The target is small ribosomal subunit protein uS10 from Synechocystis sp.

Target sequence: MATLQQQKIRIRLKAFDRRLLDTSCDKIVDTANRTNAAAVGPIPLPTKRKIYCVLRSPHVDKDSREHFETRTHRRIIDIYQPSSKTIDALMKLDLPAGVDIEVKL

Starting nanobody, numbered sequentially along the chain: EVQLLESGGGEVQPGGSLRLSCAASGFTVDDYQMSWYRQAPGKQREWVSHIDYRGKTKYAESVKGRFTISRDNAKNTLYLQMSSLRAEDTAVYYCARHIAEDERVKTVWGQGTLVTVKP

Predicted starting complex, target first:
């Protein structure tokens, strides 16, 4: 008989702020540990880079173009055998608005 | 070829100490999250401790203060120092390496080493 307690939760986190991201990962791992669930992670995923080309002037001077770079840092955490206490605690976590979280069951 | 080989298990009295070793080949231990798990007879494999890519350590509540995870990059070896051992610590102990592959967590396991704490 399989139980929900033997399932895993996969959490993918991304943020522009690496320190904020790592702090949020620590909160998740600590929550899993306090509720006796095994956490694997945080494991870094490749950083997403986006480069934007923005014209400073609508005139014909193409040498005035500027390039901007953003970096999205990413982490993955798997939580094995989460209990109902684990799930409740994770749902109650207060994570900052700058961290984007994708949860898969 | 990635391989993990645990050693250091044996019989010990309650309150005793053991140091488990996990010799790694095919990768460098300090580049990855490494973990110790254990499995008592008739029970599911349970997480004991890990050391993550930053070197930050975490422990299951049941072993906190008694077990210490560490690694030695020169020997490419992961360790678990166990002290104040109890009967409930009796289990086969497994070393594990965790990676991200195709945006999924993949784990390589060792064969395990038996620790017996006689009551």
């Amino acid at each position: 008989m399989a139980t929900l307690q033997q399932q895993k939760i996969r959490i993918r986190l991304k943020a522009f702020d690496r320190r904020l991201l790592d702090t949020s990962c620590d909160k998740i791992v600590d929550t899993a540990n306090r509720t006796n669930a095994a956490a694997v992670g945080p494991i870094p995923l490749p950083t997403k880079r986006k480069i934007y080309c923005v014209l400073r002037s609508p005139h014909v001077d193409k040498d005035s173009r500027e390039h901007f770079e953003t970096r999205t840092h990413r982490r993955i955490i798997d939580i094995y055998q989460p209990s109902s206490k684990t799930i409740d605690a994770l749902m109650k976590l207060d994570l900052p608005a700058g961290v984007d979280i994708e949860v898969k069951l | 070829e990635v391989q993990l080989l645990e050693s250091g298990g044996g019989e010990v009295q309650p309150g005793g100490s053991l140091r488990l070793s996990c010799a790694a080949s095919g990768f460098t231990v300090d580049d990855y999250q490494m973990s110790w798990y254990r499995q008592a007879p008739g029970k599911q494999r349970e997480w004991v401790s890990h050391i993550d890519y930053r070197g930050k350590t975490k422990y299951a509540e049941s072993v906190k203060g008694r077990f210490t995870i560490s690694r030695d990059n020169a020997k490419n070896t992961l360790y678990l120092q166990m002290s104040s051992l109890r009967a409930e610590d009796t289990a086969v102990y497994y070393c594990a390496r965790h990676i991200a592959e195709d945006e999924r967590v993949k784990t390589v396991w060792g064969q395990g080493t038996l620790v017996t704490v006689k009551p």

All structures and binding effects here are computed predictions, not experimental measurements.

The thing to know about K58->R, in the binder's CDR2, is that it is predicted to strengthen the interaction greatly. The lysine lies against target V29 and forms a salt bridge with D30. Arginine keeps V29 but trades the bridge for a hydrogen bond to the target's G41 backbone, so its longer reach may account for the gain. This mutant becomes the running best.

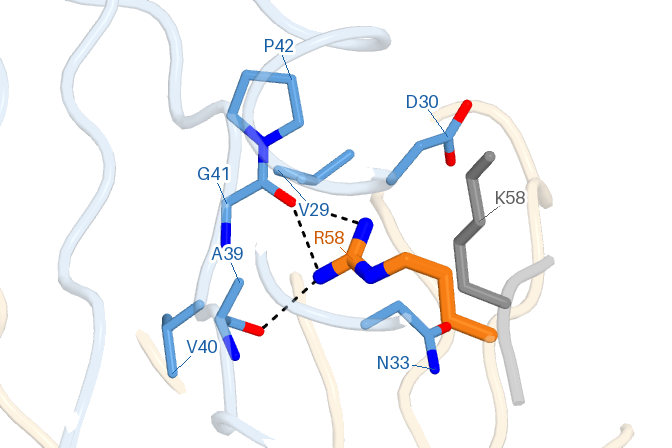
K58->R, with the old side chain gray, the new one orange, and target residues including V29, D30 and G41 blue. In every panel, a dashed line is a polar contact in that particular model; the text counts only contacts that most of the models share.

With H98->M in CDR3, the binder is expected to rank far below the running best. Histidine rests against target V40, whereas the methionine mutant cannot be placed reliably, leaving no new contacts to explain the loss.

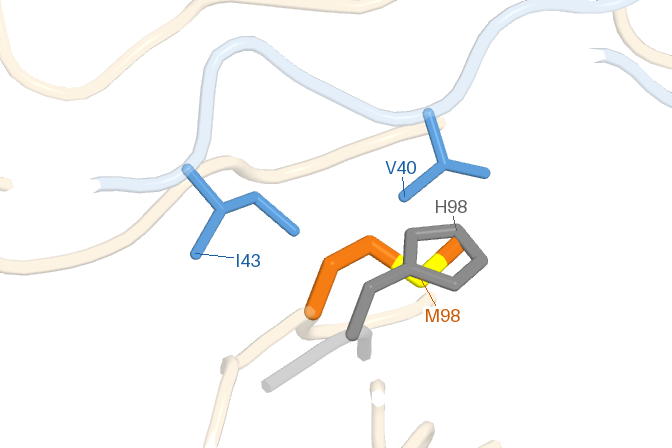
H98->M beside target V40 and I43.

Against the running best, E103->Y in CDR3 likely ties on predicted binding. Glutamate forms salt bridges with target R12 and R74 and a backbone hydrogen bond to R12. Tyrosine gives these up and leans on target L45, while binder Y53 gains contact with target R75. The new packing may offset the lost charge pairing, and E103 stays.

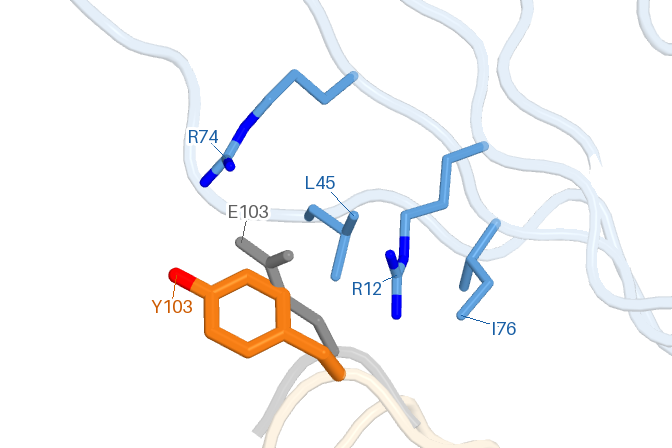
E103->Y among target R12, L45, R74 and I76.

Modelled binding with H98->Y worsens sharply. Tyrosine keeps target V40 and adds I43, but binder K56 loses its salt bridge to target D26, and binder V105 parts from target D78. The larger ring may unsettle the surrounding interface even as it gains local contact.

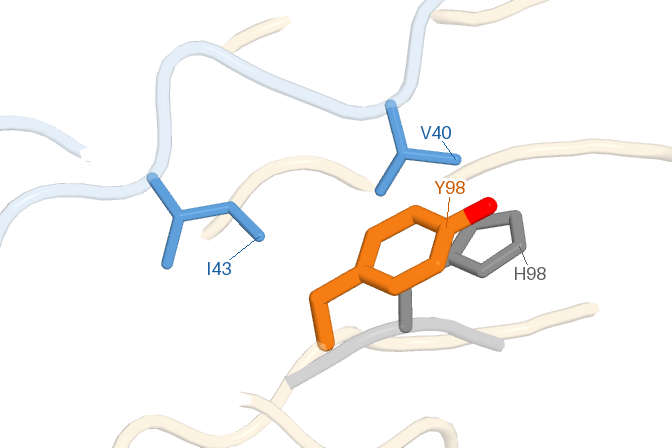
H98->Y beside target V40 and I43.

In the R54->I mutant, the computed bond with the target is far weaker than in the running best. This CDR2 arginine pairs with D26 on a target helix, which a hydrocarbon side chain cannot do. Loss of that salt bridge is a plausible cause, although the mutant yields no dependable structure.

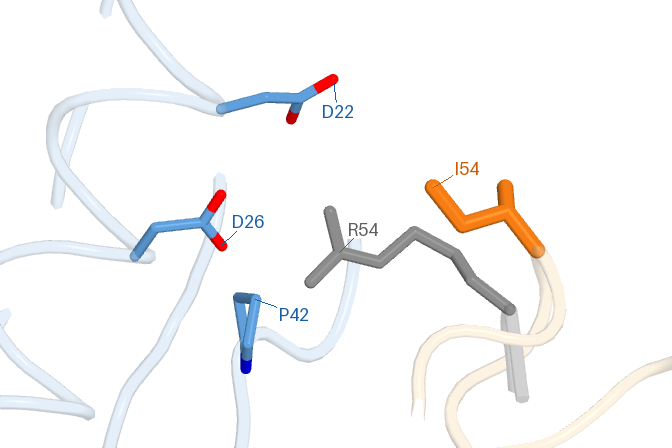
R54->I near target D22, D26 and P42.

With A100->V applied in CDR3, predicted binding is reduced. Alanine only grazes target I43, L45 and I76, and valine settles against them all. However, binder E103 loses its salt bridge to target R74 and binder V105 loses target I43, suggesting that the added bulk displaces its neighbours. Alanine is retained.

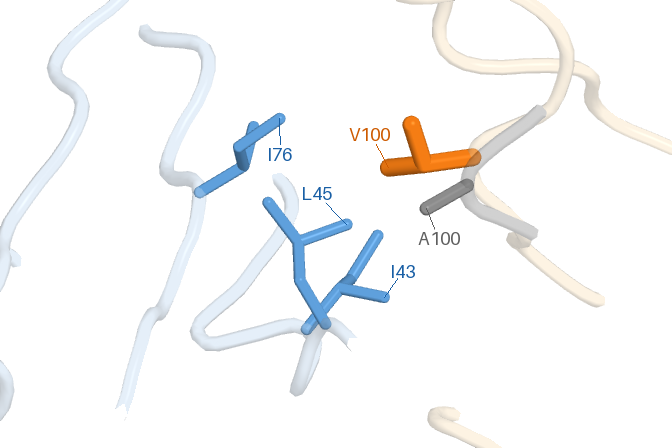
A100->V with target I43, L45 and I76.

The thing to know about I99->Y, also in CDR3, is that it strengthens the modelled interaction. Both side chains merely brush target I43, so direct contact does not explain the gain. Binder V105 now reaches target V40, which may reflect a better seated loop. Y99 joins R58 in the running best.

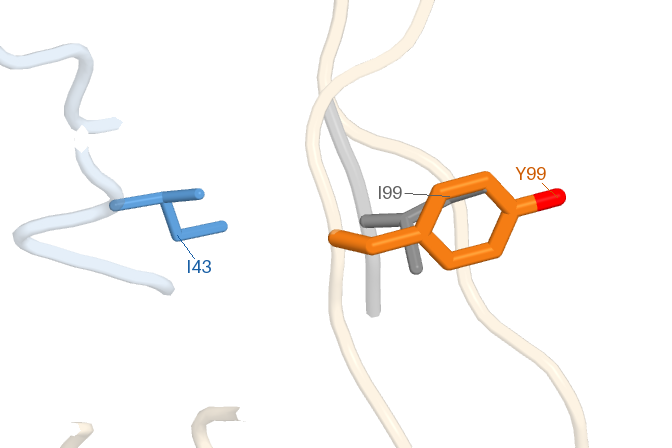
I99->Y near target I43.

With R58->V, the binder is predicted to rank below the running best. In the current model, arginine lies along target V29 and forms salt bridges with D26 and D30. Valine touches target N33 instead, and is presumably too short and nonpolar for this acidic helix face.

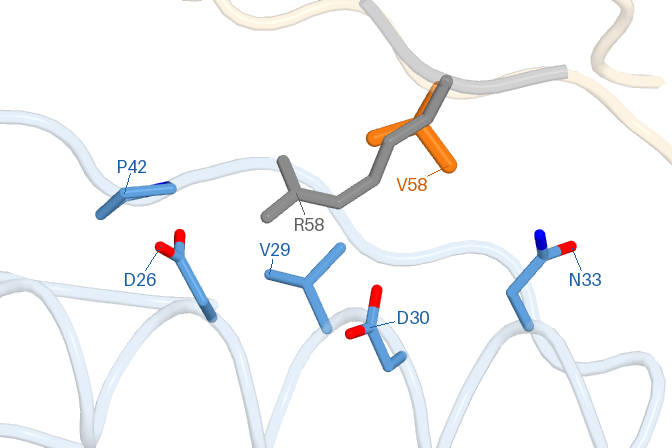
R58->V with target D26, V29, D30 and N33.

Against the running best, E103->D likely ties on computed binding. Glutamate here pairs with target R74, and the shorter aspartate pairs with both R12 and R74, while binder Y53 loses its hydrogen bond to target D22. Either acid appears to suit this basic patch, and glutamate is kept.

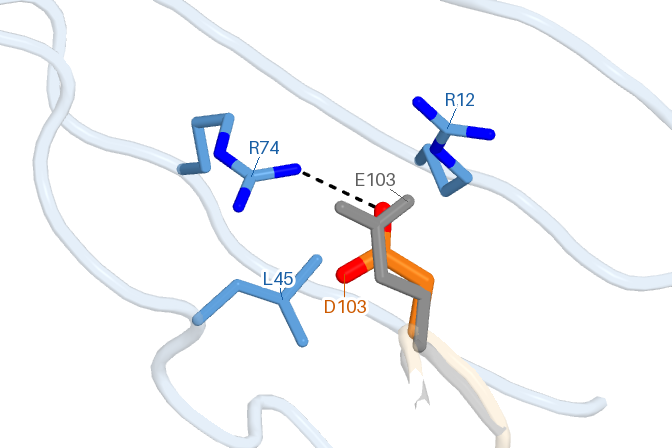
E103->D with target R12, L45 and R74.

Predicted binding with K56->Y holds. The CDR2 lysine rests against target D26, whereas tyrosine finds no lasting partner. The lysine's contact seems dispensable, perhaps because binder R54 and R58 already engage the same aspartate. The edit is not carried forward.

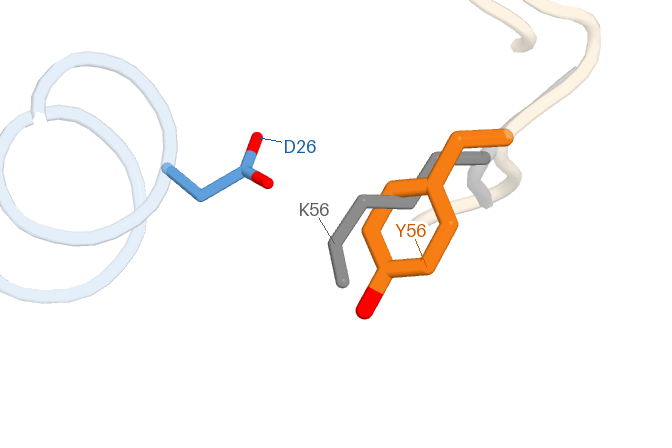
K56->Y beside target D26.

In the R54->D mutant, the bond with the target is expected to be weaker than in the running best. The salt bridge to target D26 disappears and aspartate makes no stable contact, as might be anticipated for an acid near other acids. Neighbouring binder Y53 also loses its hydrogen bond to target D22 and its contact with P42.

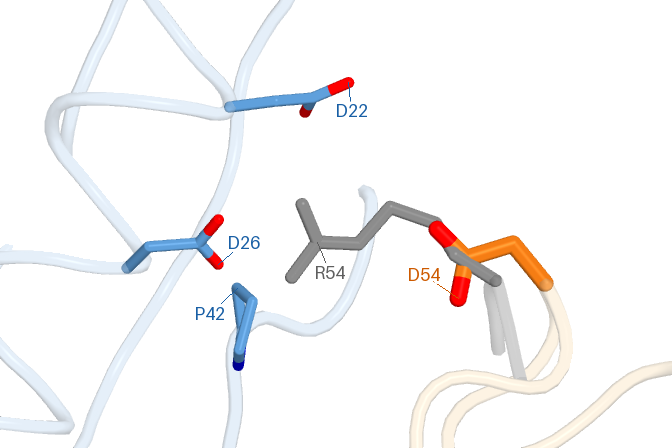
R54->D near target D22, D26 and P42.

With R54->H applied, modelled binding is greatly reduced. Histidine only skims target D22 and does not replace the bridge to D26, and binder Y53 again lets go of target D22 and P42. Together with the isoleucine and aspartate mutants, this suggests a need for both length and positive charge, though the contacts do not explain why histidine costs more than aspartate.

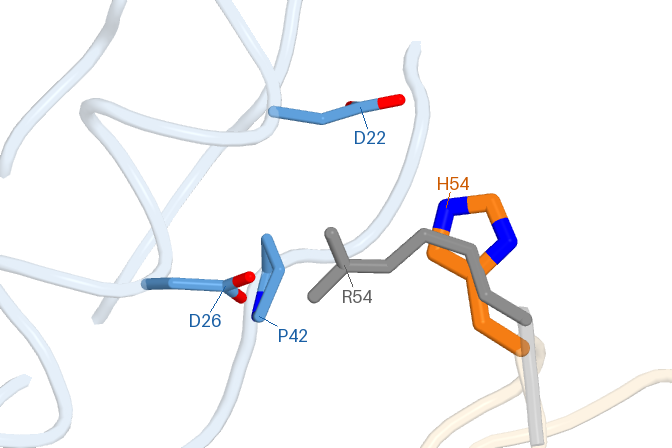
R54->H near target D22, D26 and P42.

The thing to know about R58->Y is that it severely weakens the predicted interaction. Tyrosine preserves the contact with target V29, but offers only a hydrogen bond to D26 in place of salt bridges to D26 and D30. Binder Y53 also loses target D22 and P42. As with valine, the missing charge probably matters, and the rigid ring may further disturb the loop.

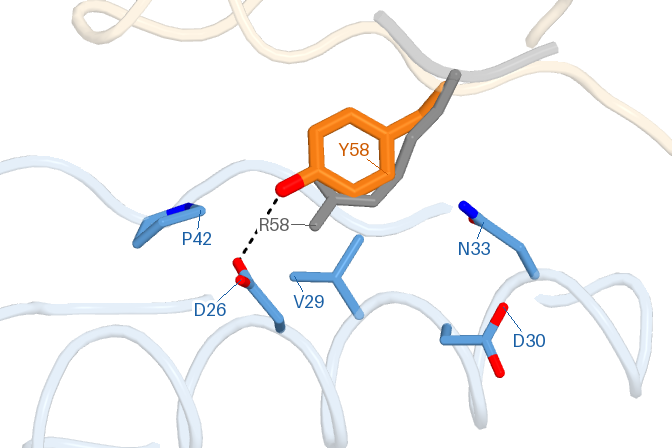
R58->Y with target D26, V29, D30 and P42.

With V105->F in CDR3, the binder is computed to rank far below the running best. Valine nestles among target V40, I43, I76 and D78, and phenylalanine meets the same residues. Elsewhere, contacts shift: binder W47 leaves target N33 and binder Y53 leaves target P42. The ring may be too large to fit without moving the whole binder.

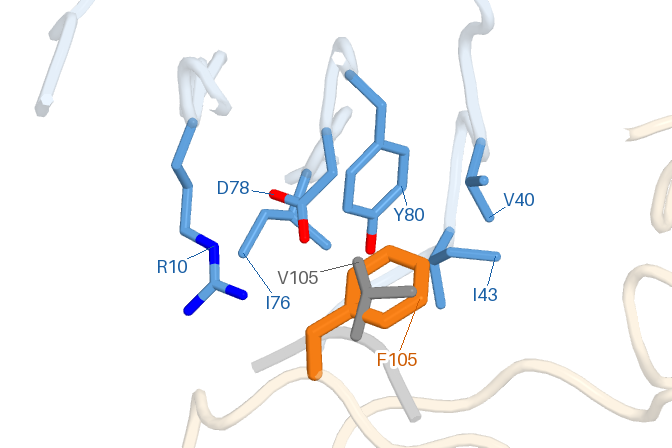
V105->F among target V40, I43, I76 and D78.

Against the running best, which now carries Y99, A100->V likely loses slightly on predicted binding. Valine turns glancing contacts with target I43 and L45 into firm ones, while binder R104 comes away from target R10. The closer packing again brings no net benefit, and alanine stays.

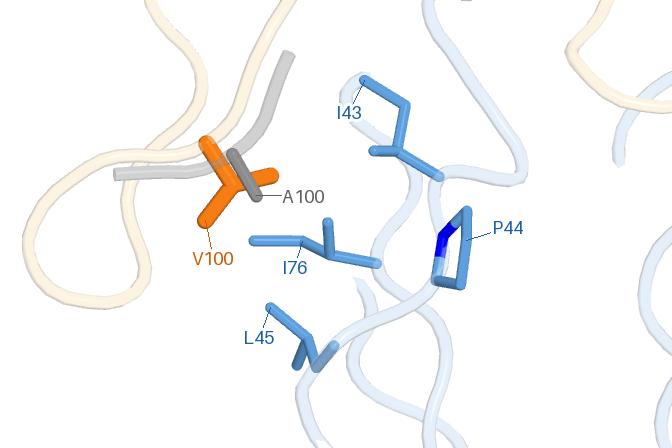
A100->V with target I43, P44, L45 and I76.

Computed binding with V105->I improves slightly. Isoleucine keeps target V40, I43, I76 and D78 and extends to I77, while binder E103 gains a backbone hydrogen bond to target R12. An extra methylene plausibly fills this largely hydrophobic site without the disruption seen with phenylalanine. I105 enters the running best.

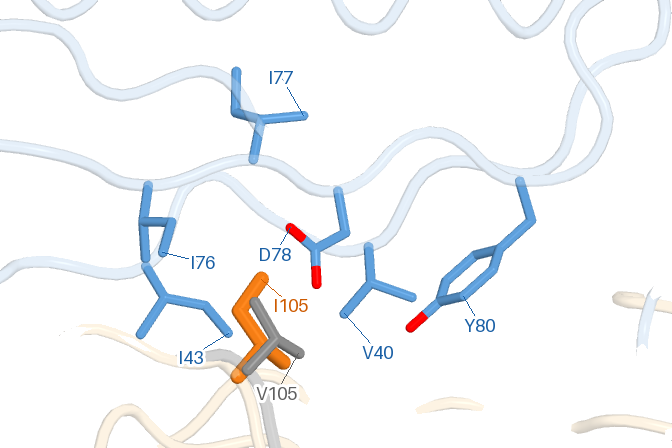
V105->I among target V40, I43, I76, I77 and D78.

In the A100->V mutant built on I105, the predicted bond with the target is about as strong as in the running best. Valine again presses on target I43 and L45, which alanine scarcely reaches, but binder E103 loses its backbone hydrogen bond to target R12. The cost of valine seems to depend on the surrounding loop, and the edit is not kept.

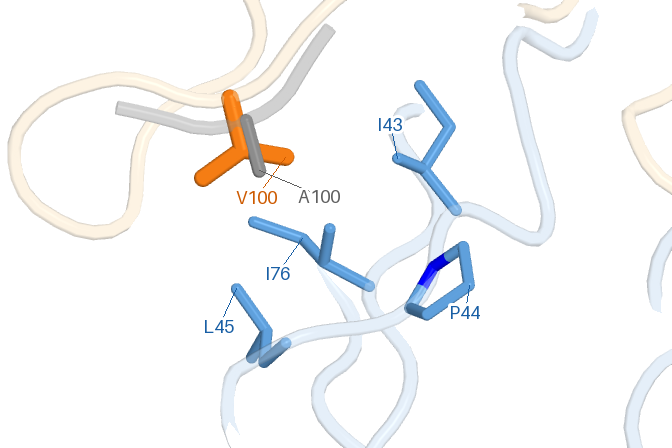
A100->V beside target I43, P44, L45 and I76.

The best design overall is K58->R/I99->Y/V105->I, which has a confidently modelled interface and is predicted to bind far better than the start.

Final sequence: EVQLLESGGGEVQPGGSLRLSCAASGFTVDDYQMSWYRQAPGKQREWVSHIDYRGKTRYAESVKGRFTISRDNAKNTLYLQMSSLRAEDTAVYYCARHYAEDERIKTVWGQGTLVTVKP

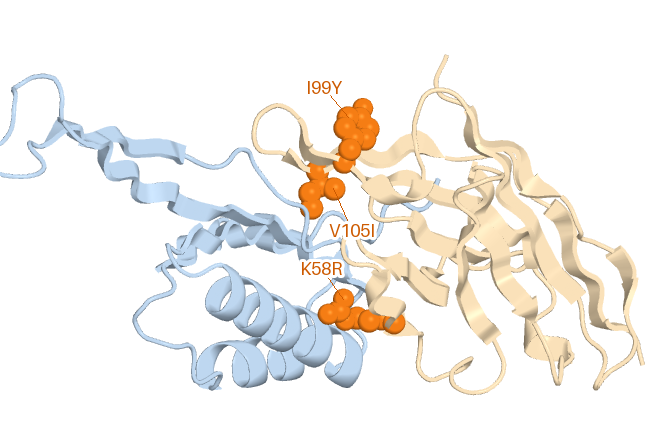
The whole final complex, with the target pale blue, the binder pale orange, and the side chains of K58->R/I99->Y/V105->I as orange spheres.

The predictions favor a binder that meets the target's acidic helix with long, positive side chains from CDR2: R54 for target D26, and R58 for target D26, V29 and D30. Every neutral or acidic replacement tried at these positions lowers predicted binding. Beside them, binder Y53 hydrogen bonds to target D22 and R75 and lies against P42 and P44. It is never edited itself, but several poorer mutants disturb its contacts.

In CDR3, the predictions favor moderate size against the target's hydrophobic surface around V40, I43 and I76: histidine at 98, a small residue at 100, and a branched aliphatic residue at 105, with isoleucine slightly ahead of valine. Tyrosine is preferred at 99, probably for an indirect reason, while binder positions 56 and 103 tolerate the replacements tried. The changes to avoid are loss of positive charge at 54 or 58, methionine or tyrosine at 98, and phenylalanine at 105.